A nanobody against a winged helix-turn-helix regulator

The target was a winged helix-turn-helix transcriptional regulator from Lachnospiraceae, possibly a single domain of it.

Target sequence: MSKIIRMQKFQNIFFDVLNDVLENQIIQLLIKNNRLSQKQIAAKTGRFIASAQRAIQKLSEQGKIVREGGKRFGHWEVK

Starting nanobody, numbered sequentially along the chain: QVQLVESGGGLVQAGGSLRLSCAASESLDSRWIVGWFRQAPGPEREFVATINLRNDNTYYRNSVKGRFTISRDNAKNTVYLQMNNMKPEDTAVYYCAAQVLTPGGEPVGPVYWGQGTQVTVSS

Co-folded model of the target and the binder:
Amino acid sequence: MSKIIRMQKFQNIFFDVLNDVLENQIIQLLIKNNRLSQKQIAAKTGRFIASAQRAIQKLSEQGKIVREGGKRFGHWEVK
Amino acid sequence: QVQLVESGGGLVQAGGSLRLSCAASESLDSRWIVGWFRQAPGPEREFVATINLRNDNTYYRNSVKGRFTISRDNAKNTVYLQMNNMKPEDTAVYYCAAQVLTPGGEPVGPVYWGQGTQVTVSS
């Protein structure tokens, strides 16, 4: 039981690191071009759109980026 | 099934340097990410550095940037961690780990761990 719990705890260790990498990449991309879509971000980072969407959502929830002007014609403010 | 063996740990004075090696039992191709993690007394293994073998992109924990360098020698199936300007807070058991990534960069399958090598930095 405890060995299984410890293995589960460490099973995500690269997932967390890769999410941090992706979040940093998104911030740098949006500093350069704050009008990138989620699809463009996924393409530029080489990640699947679902991963980019989760990272963008997390950054937004943390207040590190803020969407202005709606979905299609808005932009991101990097805080 | 990949086996990882760390070496190069030991005792070093603050400000000193060590080079850790992680030898893999098989060639790791471009699908793999390899990293160093460390565990001081406590429940968590903390990230230190990773290298993505597809493109040699590296990523570092903020507290080691500029002091530590991860690299690889593909011919020797070995990943290195060069640790310079070491500090007492770097004291830990250092673990090498590897995992396969999907083409989309998502980790898949098990994480393979080495047995660890002790690094102690005296003040």

All structures and binding effects described here were predicted by computation, not measured in a laboratory.

The first step was G104R, in the binder's CDR3, where glycine made a backbone hydrogen bond to target R47. Carrying G104R, the binder was predicted to bind about like the template, meaning the best design so far, and the mutation was not kept. The hydrogen bond survived, and R104 and binder E106 both settled against target F48. Any gain may have been offset by placing a positive charge near R47.

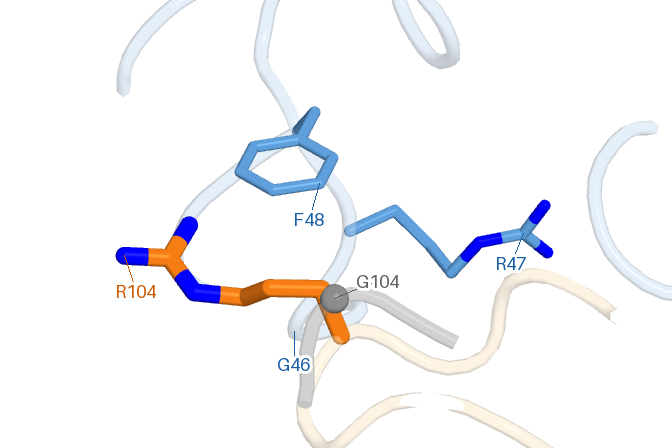
G104R beside target G46, R47 and F48, with the old side chain gray, the new one orange and target residues blue. These views use one predicted model apiece and draw its polar contacts as dashes; the description keeps to bonds found in a majority of the models.

Next came L101Q, at a CDR3 leucine that only grazed target L18. Versus the template, L101Q bound worse in the prediction and was dropped. Glutamine found no lasting partner, and binder T50 lost its contact with target F14. A polar amide probably suited the edge of this hydrophobic patch less well than leucine.

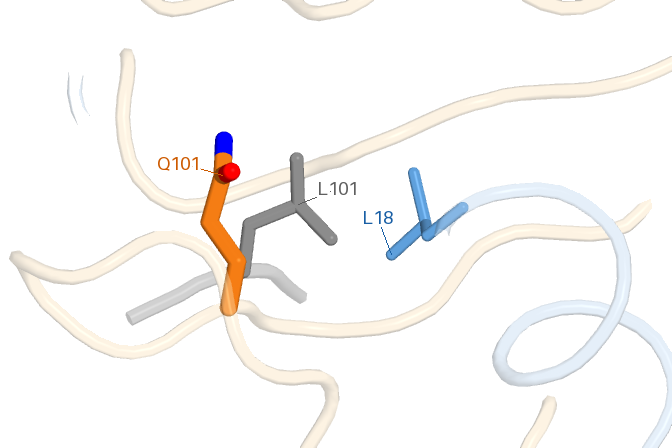
L101Q with target L18.

G105L replaced a CDR3 glycine that brushed target L18 and R47. The mutation probably improved binding, by the calculation, and this design became the template. Leucine lay against R47, while binder L101 closed onto target L18 and binder P107 onto target F14. Arginine has a hydrocarbon stretch below its charged tip, and covering it may have helped seat the loop.

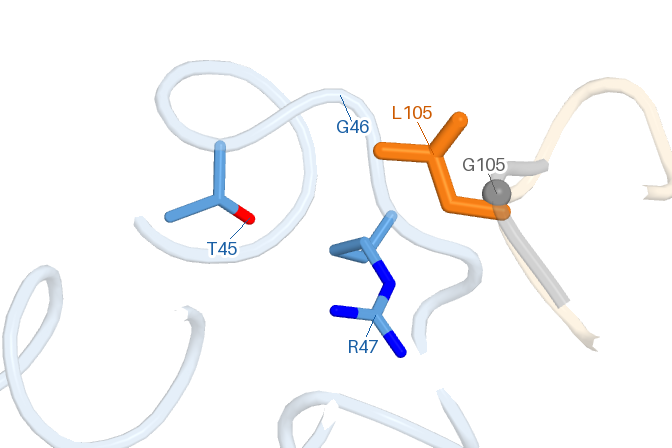
G105L with target T45, G46 and R47.

The following step was I33L + A97T + E106D. In CDR1, I33 touched target F14 and L18; in CDR3, A97 touched F14, while E106 rested on target F48 and hydrogen-bonded to target S51. Carrying these mutations, the binder was predicted to bind far worse than the template, so they were discarded. L33 and T97 kept their partners, but D106 only skimmed R47, F48 and S51, and binder P107 came away from F14 and L18. Aspartate, a carbon shorter than glutamate, may have lacked the reach, though its effect was not isolated.

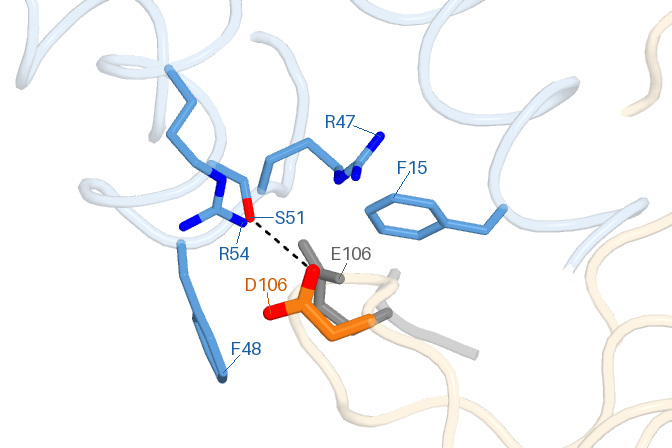
E106D with target F15, R47, F48, S51 and R54.

T50N changed a CDR2 threonine that sat against target F14. Versus the template, T50N had far worse predicted binding and was set aside. Asparagine only grazed target F14 and V17, binder G104 lost its hydrogen bond to target R47, and binder W113 left target F10. A more polar side chain beside the hydrophobic helix face may have unsettled the wider interface.

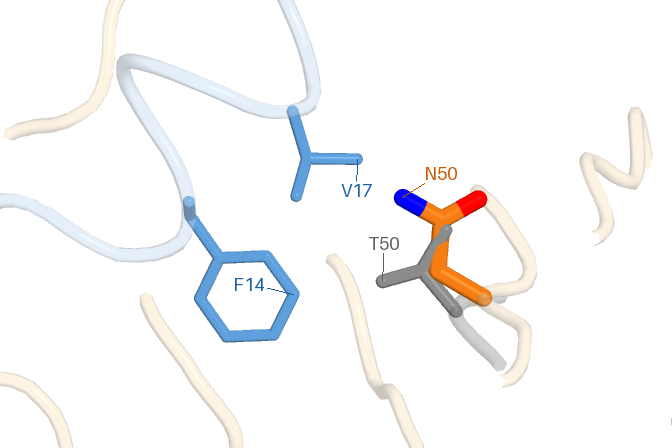
T50N with target F14 and V17.

Then came N52L + L101I + G104N. N52, in CDR2, had no regular partner, L101 lay against target L18, and G104 made its backbone bond to target R47. Together they probably improved binding in the model, and all three joined G105L in the template. N104 hydrogen-bonded to the backbone of target G46 and leaned on F48, while L52 stayed clear of the target and I101 only brushed L18. Binder T50 and Y59 also lost some helix contacts. A neutral amide is a plausible partner for exposed loop backbone, but the gain could not be assigned to any one mutation.

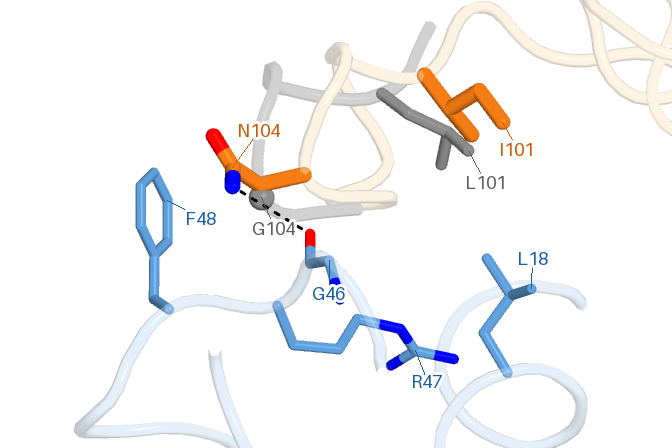
G104N and L101I with target L18, G46, R47 and F48.

In V34T + Y59F + L105M, the CDR1 valine had grazed target F14, the CDR2 tyrosine had touched target V21, and the leucine had covered target R47. Carrying this set, the binder was expected to bind worse than the template, which stayed in place. Each new residue kept essentially the same contact, so the contacts did not explain the decline.

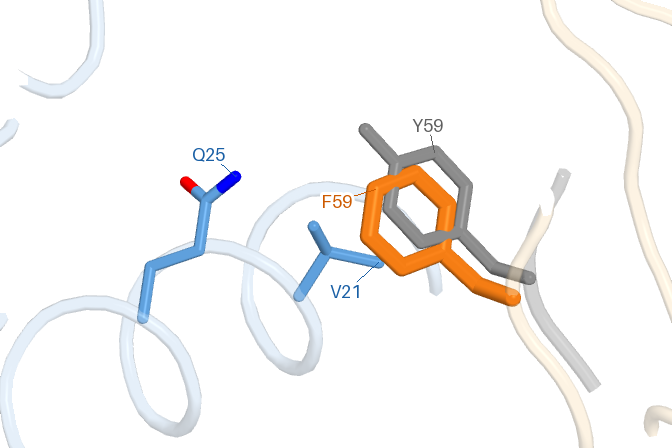
Y59F with target V21 and Q25.

P107G removed a CDR3 proline nestled against target F14, F15 and L18. Versus the template, P107G bound far worse in the model and was rejected. Glycine merely brushed target N12, and the binder moved on the target. Binder I33, F37 and R45 lost target L18, V17 and F10, respectively, despite new hydrogen bonds from binder Q99 and N104. Proline offers both a nonpolar ring and a stiff backbone, and glycine likely gave up both advantages.

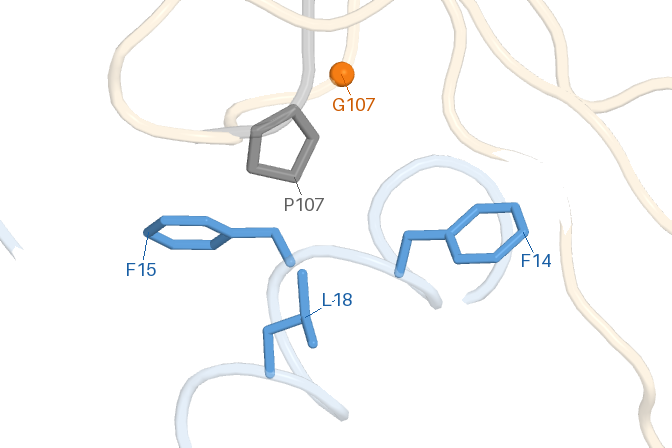
P107G with target F14, F15 and L18.

L105W put tryptophan in place of the leucine lying on target R47. The prediction was that L105W probably impaired binding, so leucine stayed. Tryptophan also lay on R47 and gained no other partner. Its double ring may have been too bulky, although the contacts showed no clear cause.

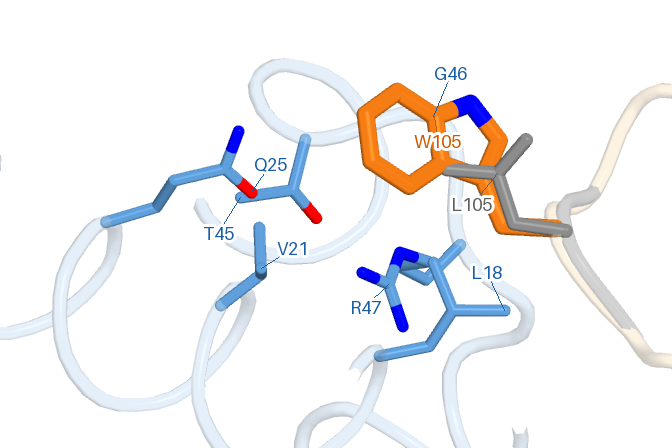
L105W with target L18, V21, Q25, T45, G46 and R47.

V111Y changed a CDR3 valine that fitted against target Q11, I13 and F14. Carrying V111Y, the binder was computed to bind worse than the template, and the mutation was left behind. The binder sat differently, with tyrosine against target K9 and F10 and hydrogen-bonded to the K9 backbone. The large ring probably could not fit where valine had, and its new contacts did not make up for the old ones.

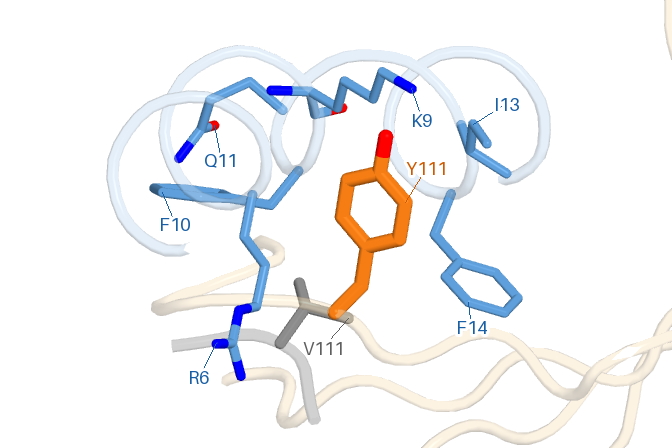
V111Y with target R6, K9, F10, Q11, I13 and F14.

N104D altered the asparagine that bonded to the backbone of target G46 and touched F48. Versus the template, N104D was predicted to bind worse and was not adopted. Yet aspartate formed a salt bridge with target R47 and hydrogen bonds with R47, F48 and S51. Binder E106 left F48 and paired with target R54. The cost of stripping water from a charge, or of crowding it near E106, may have outweighed these additions. Extra polar contacts did not guarantee a better design.

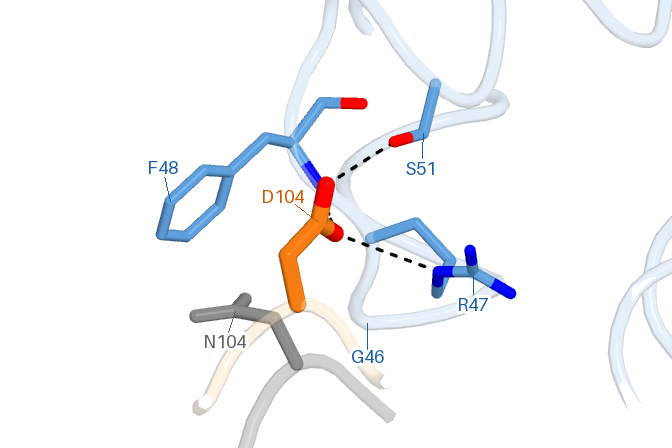
N104D with target G46, R47, F48 and S51.

The next step combined I33A + A98L + L105V. I33 touched target F14 and L18, A98 in CDR3 grazed F14, and L105 covered target R47. The combination probably impaired binding severely, according to the model, and was dropped. A33 no longer reached L18, L98 still only grazed F14, and V105 touched both L18 and R47. Binder N104 lost its bond to target G46, and binder E106 lost its hold on target F48 and S51. Shorter side chains at 33 and 105 may have let CDR3 slip, but neither was tested alone.

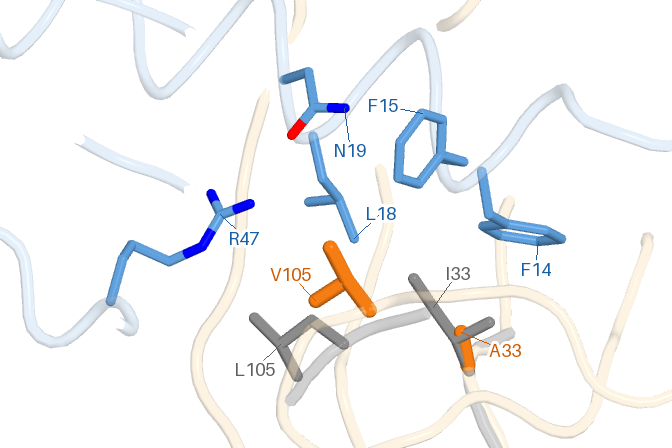
L105V and I33A with target F14, F15, L18, N19 and R47, the old binder overlaid on the new pose.

G35M introduced methionine at a CDR1 glycine lying just within reach of target F14. Carrying G35M, the binder was predicted to bind far worse than the template, and glycine was retained. No reliable arrangement of the complex emerged, so new contacts could not be read. The glycine may have been leaving room that F14 needed.

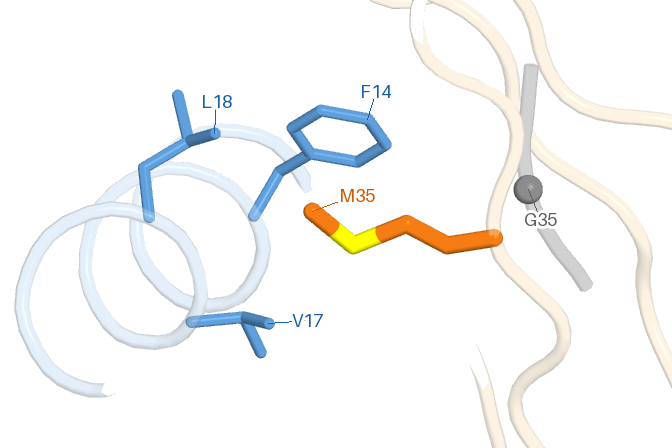
G35M with target F14, V17 and L18.

G35A + A98L + P110Y followed. G35 and A98 both lightly touched target F14, and P110, in CDR3, had no consistent partner. Versus the template, this design showed worse predicted binding and was passed over. A35 pressed against F14, L98 still grazed it, and Y110 stayed off the target. Binder T50 gained contact with target V17, and binder Y59 a hydrogen bond to target Q25. Even a methyl group at 35 may have crowded F14, though the other mutations could equally have been responsible.

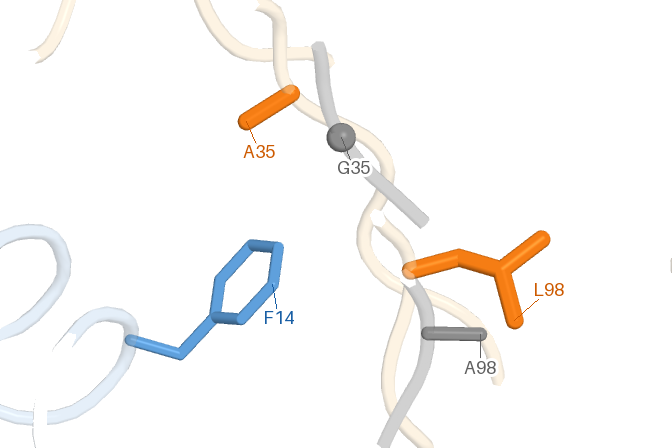
G35A and A98L with target F14.

L105F exchanged the leucine on target R47 for phenylalanine. It probably made little difference to predicted binding, and the template kept leucine. The ring covered R47 and extended to target G46. This site apparently accepted an aliphatic side chain or a single ring about equally, though tryptophan had fared less well.

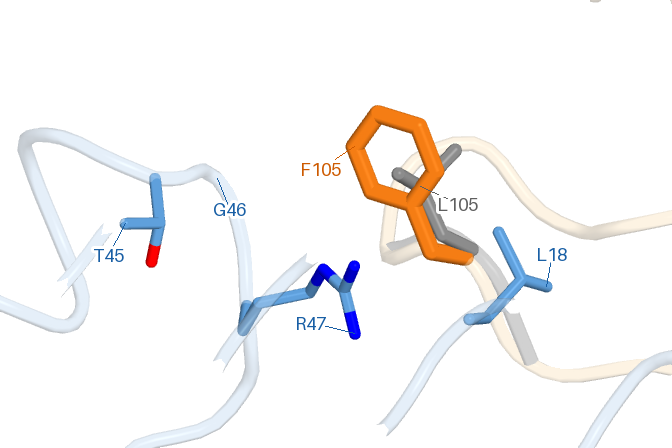
L105F with target L18, T45, G46 and R47.

P103S + L105T + P107A changed three CDR3 residues. P103 brushed target G46, L105 lay on target R47, and P107 sat against target F14, F15 and L18. Carrying them, the binder was expected to bind far worse than the template, and none was kept. The binder was repositioned: S103 lost touch with the target, T105 added contacts with target N12 and L18, and A107 moved to target F10 and N12. Binder F37, R45 and A97 lost helix contacts. The resemblance to P107G suggested that losing this proline contributed.

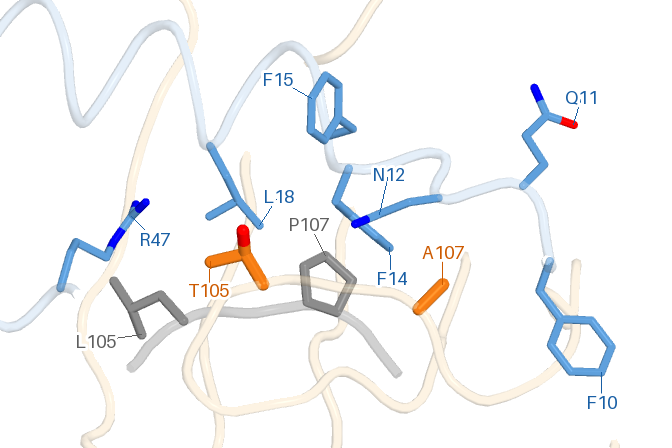
P107A and L105T with target F10, Q11, N12, F14, F15, L18 and R47.

I101V trimmed the isoleucine that brushed target L18. Versus the template, I101V bound about equally well in the prediction, so isoleucine remained. Valine brushed L18 too, and binder Y59 gained a hydrogen bond to target N24. Considered with L101Q, this suggested that nonpolar character mattered more here than exact size.

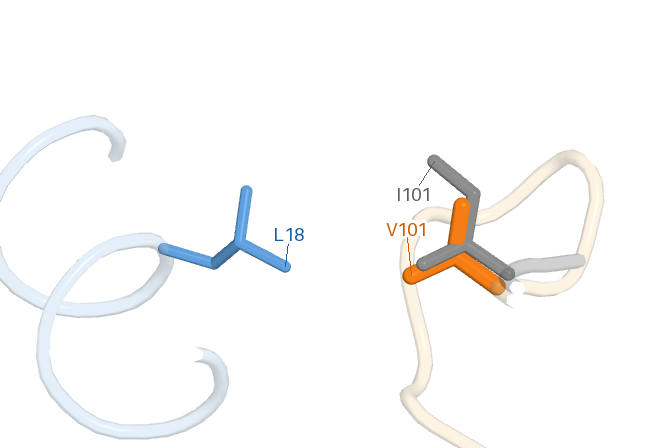
I101V with target L18.

The best design overall carried N52L + L101I + G104N + G105L. It was predicted to bind far better than the starting nanobody, with moderate confidence in the modelled interface.

Final sequence: QVQLVESGGGLVQAGGSLRLSCAASESLDSRWIVGWFRQAPGPEREFVATILLRNDNTYYRNSVKGRFTISRDNAKNTVYLQMNNMKPEDTAVYYCAAQVITPNLEPVGPVYWGQGTQVTVSS

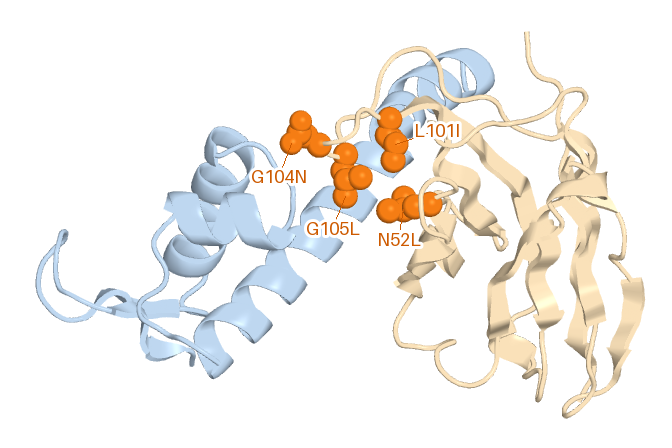
The final complex, with the target pale blue, the binder pale orange and side chains that differ from the start as orange spheres.

The predictions favored a close, mostly nonpolar fit around target F14 and its helical neighbors F10, I13, F15, V17, L18 and V21. Binder I33, A97, Q99, P107 and V111 surrounded F14, supported along the helix by Y59 and the framework residues F37, R45, F47 and W113, although the framework was never varied. Single mutations supported keeping proline at 107, compact valine at 111, threonine at 50, a nonpolar residue at 101 and little bulk at 35, where glycine fared best.

Around the target's G46 to F48 loop, the predictions favored leucine or phenylalanine at binder position 105 to cover R47, and neutral asparagine over aspartate at 104. Glutamate at 106 reached target F48 and S51, though its value was never isolated. The changes to avoid were polar amides at 50 and 101, large side chains at 35 and 111, tryptophan at 105, loss of the proline at 107, and a negative charge at 104, even with a salt bridge on offer.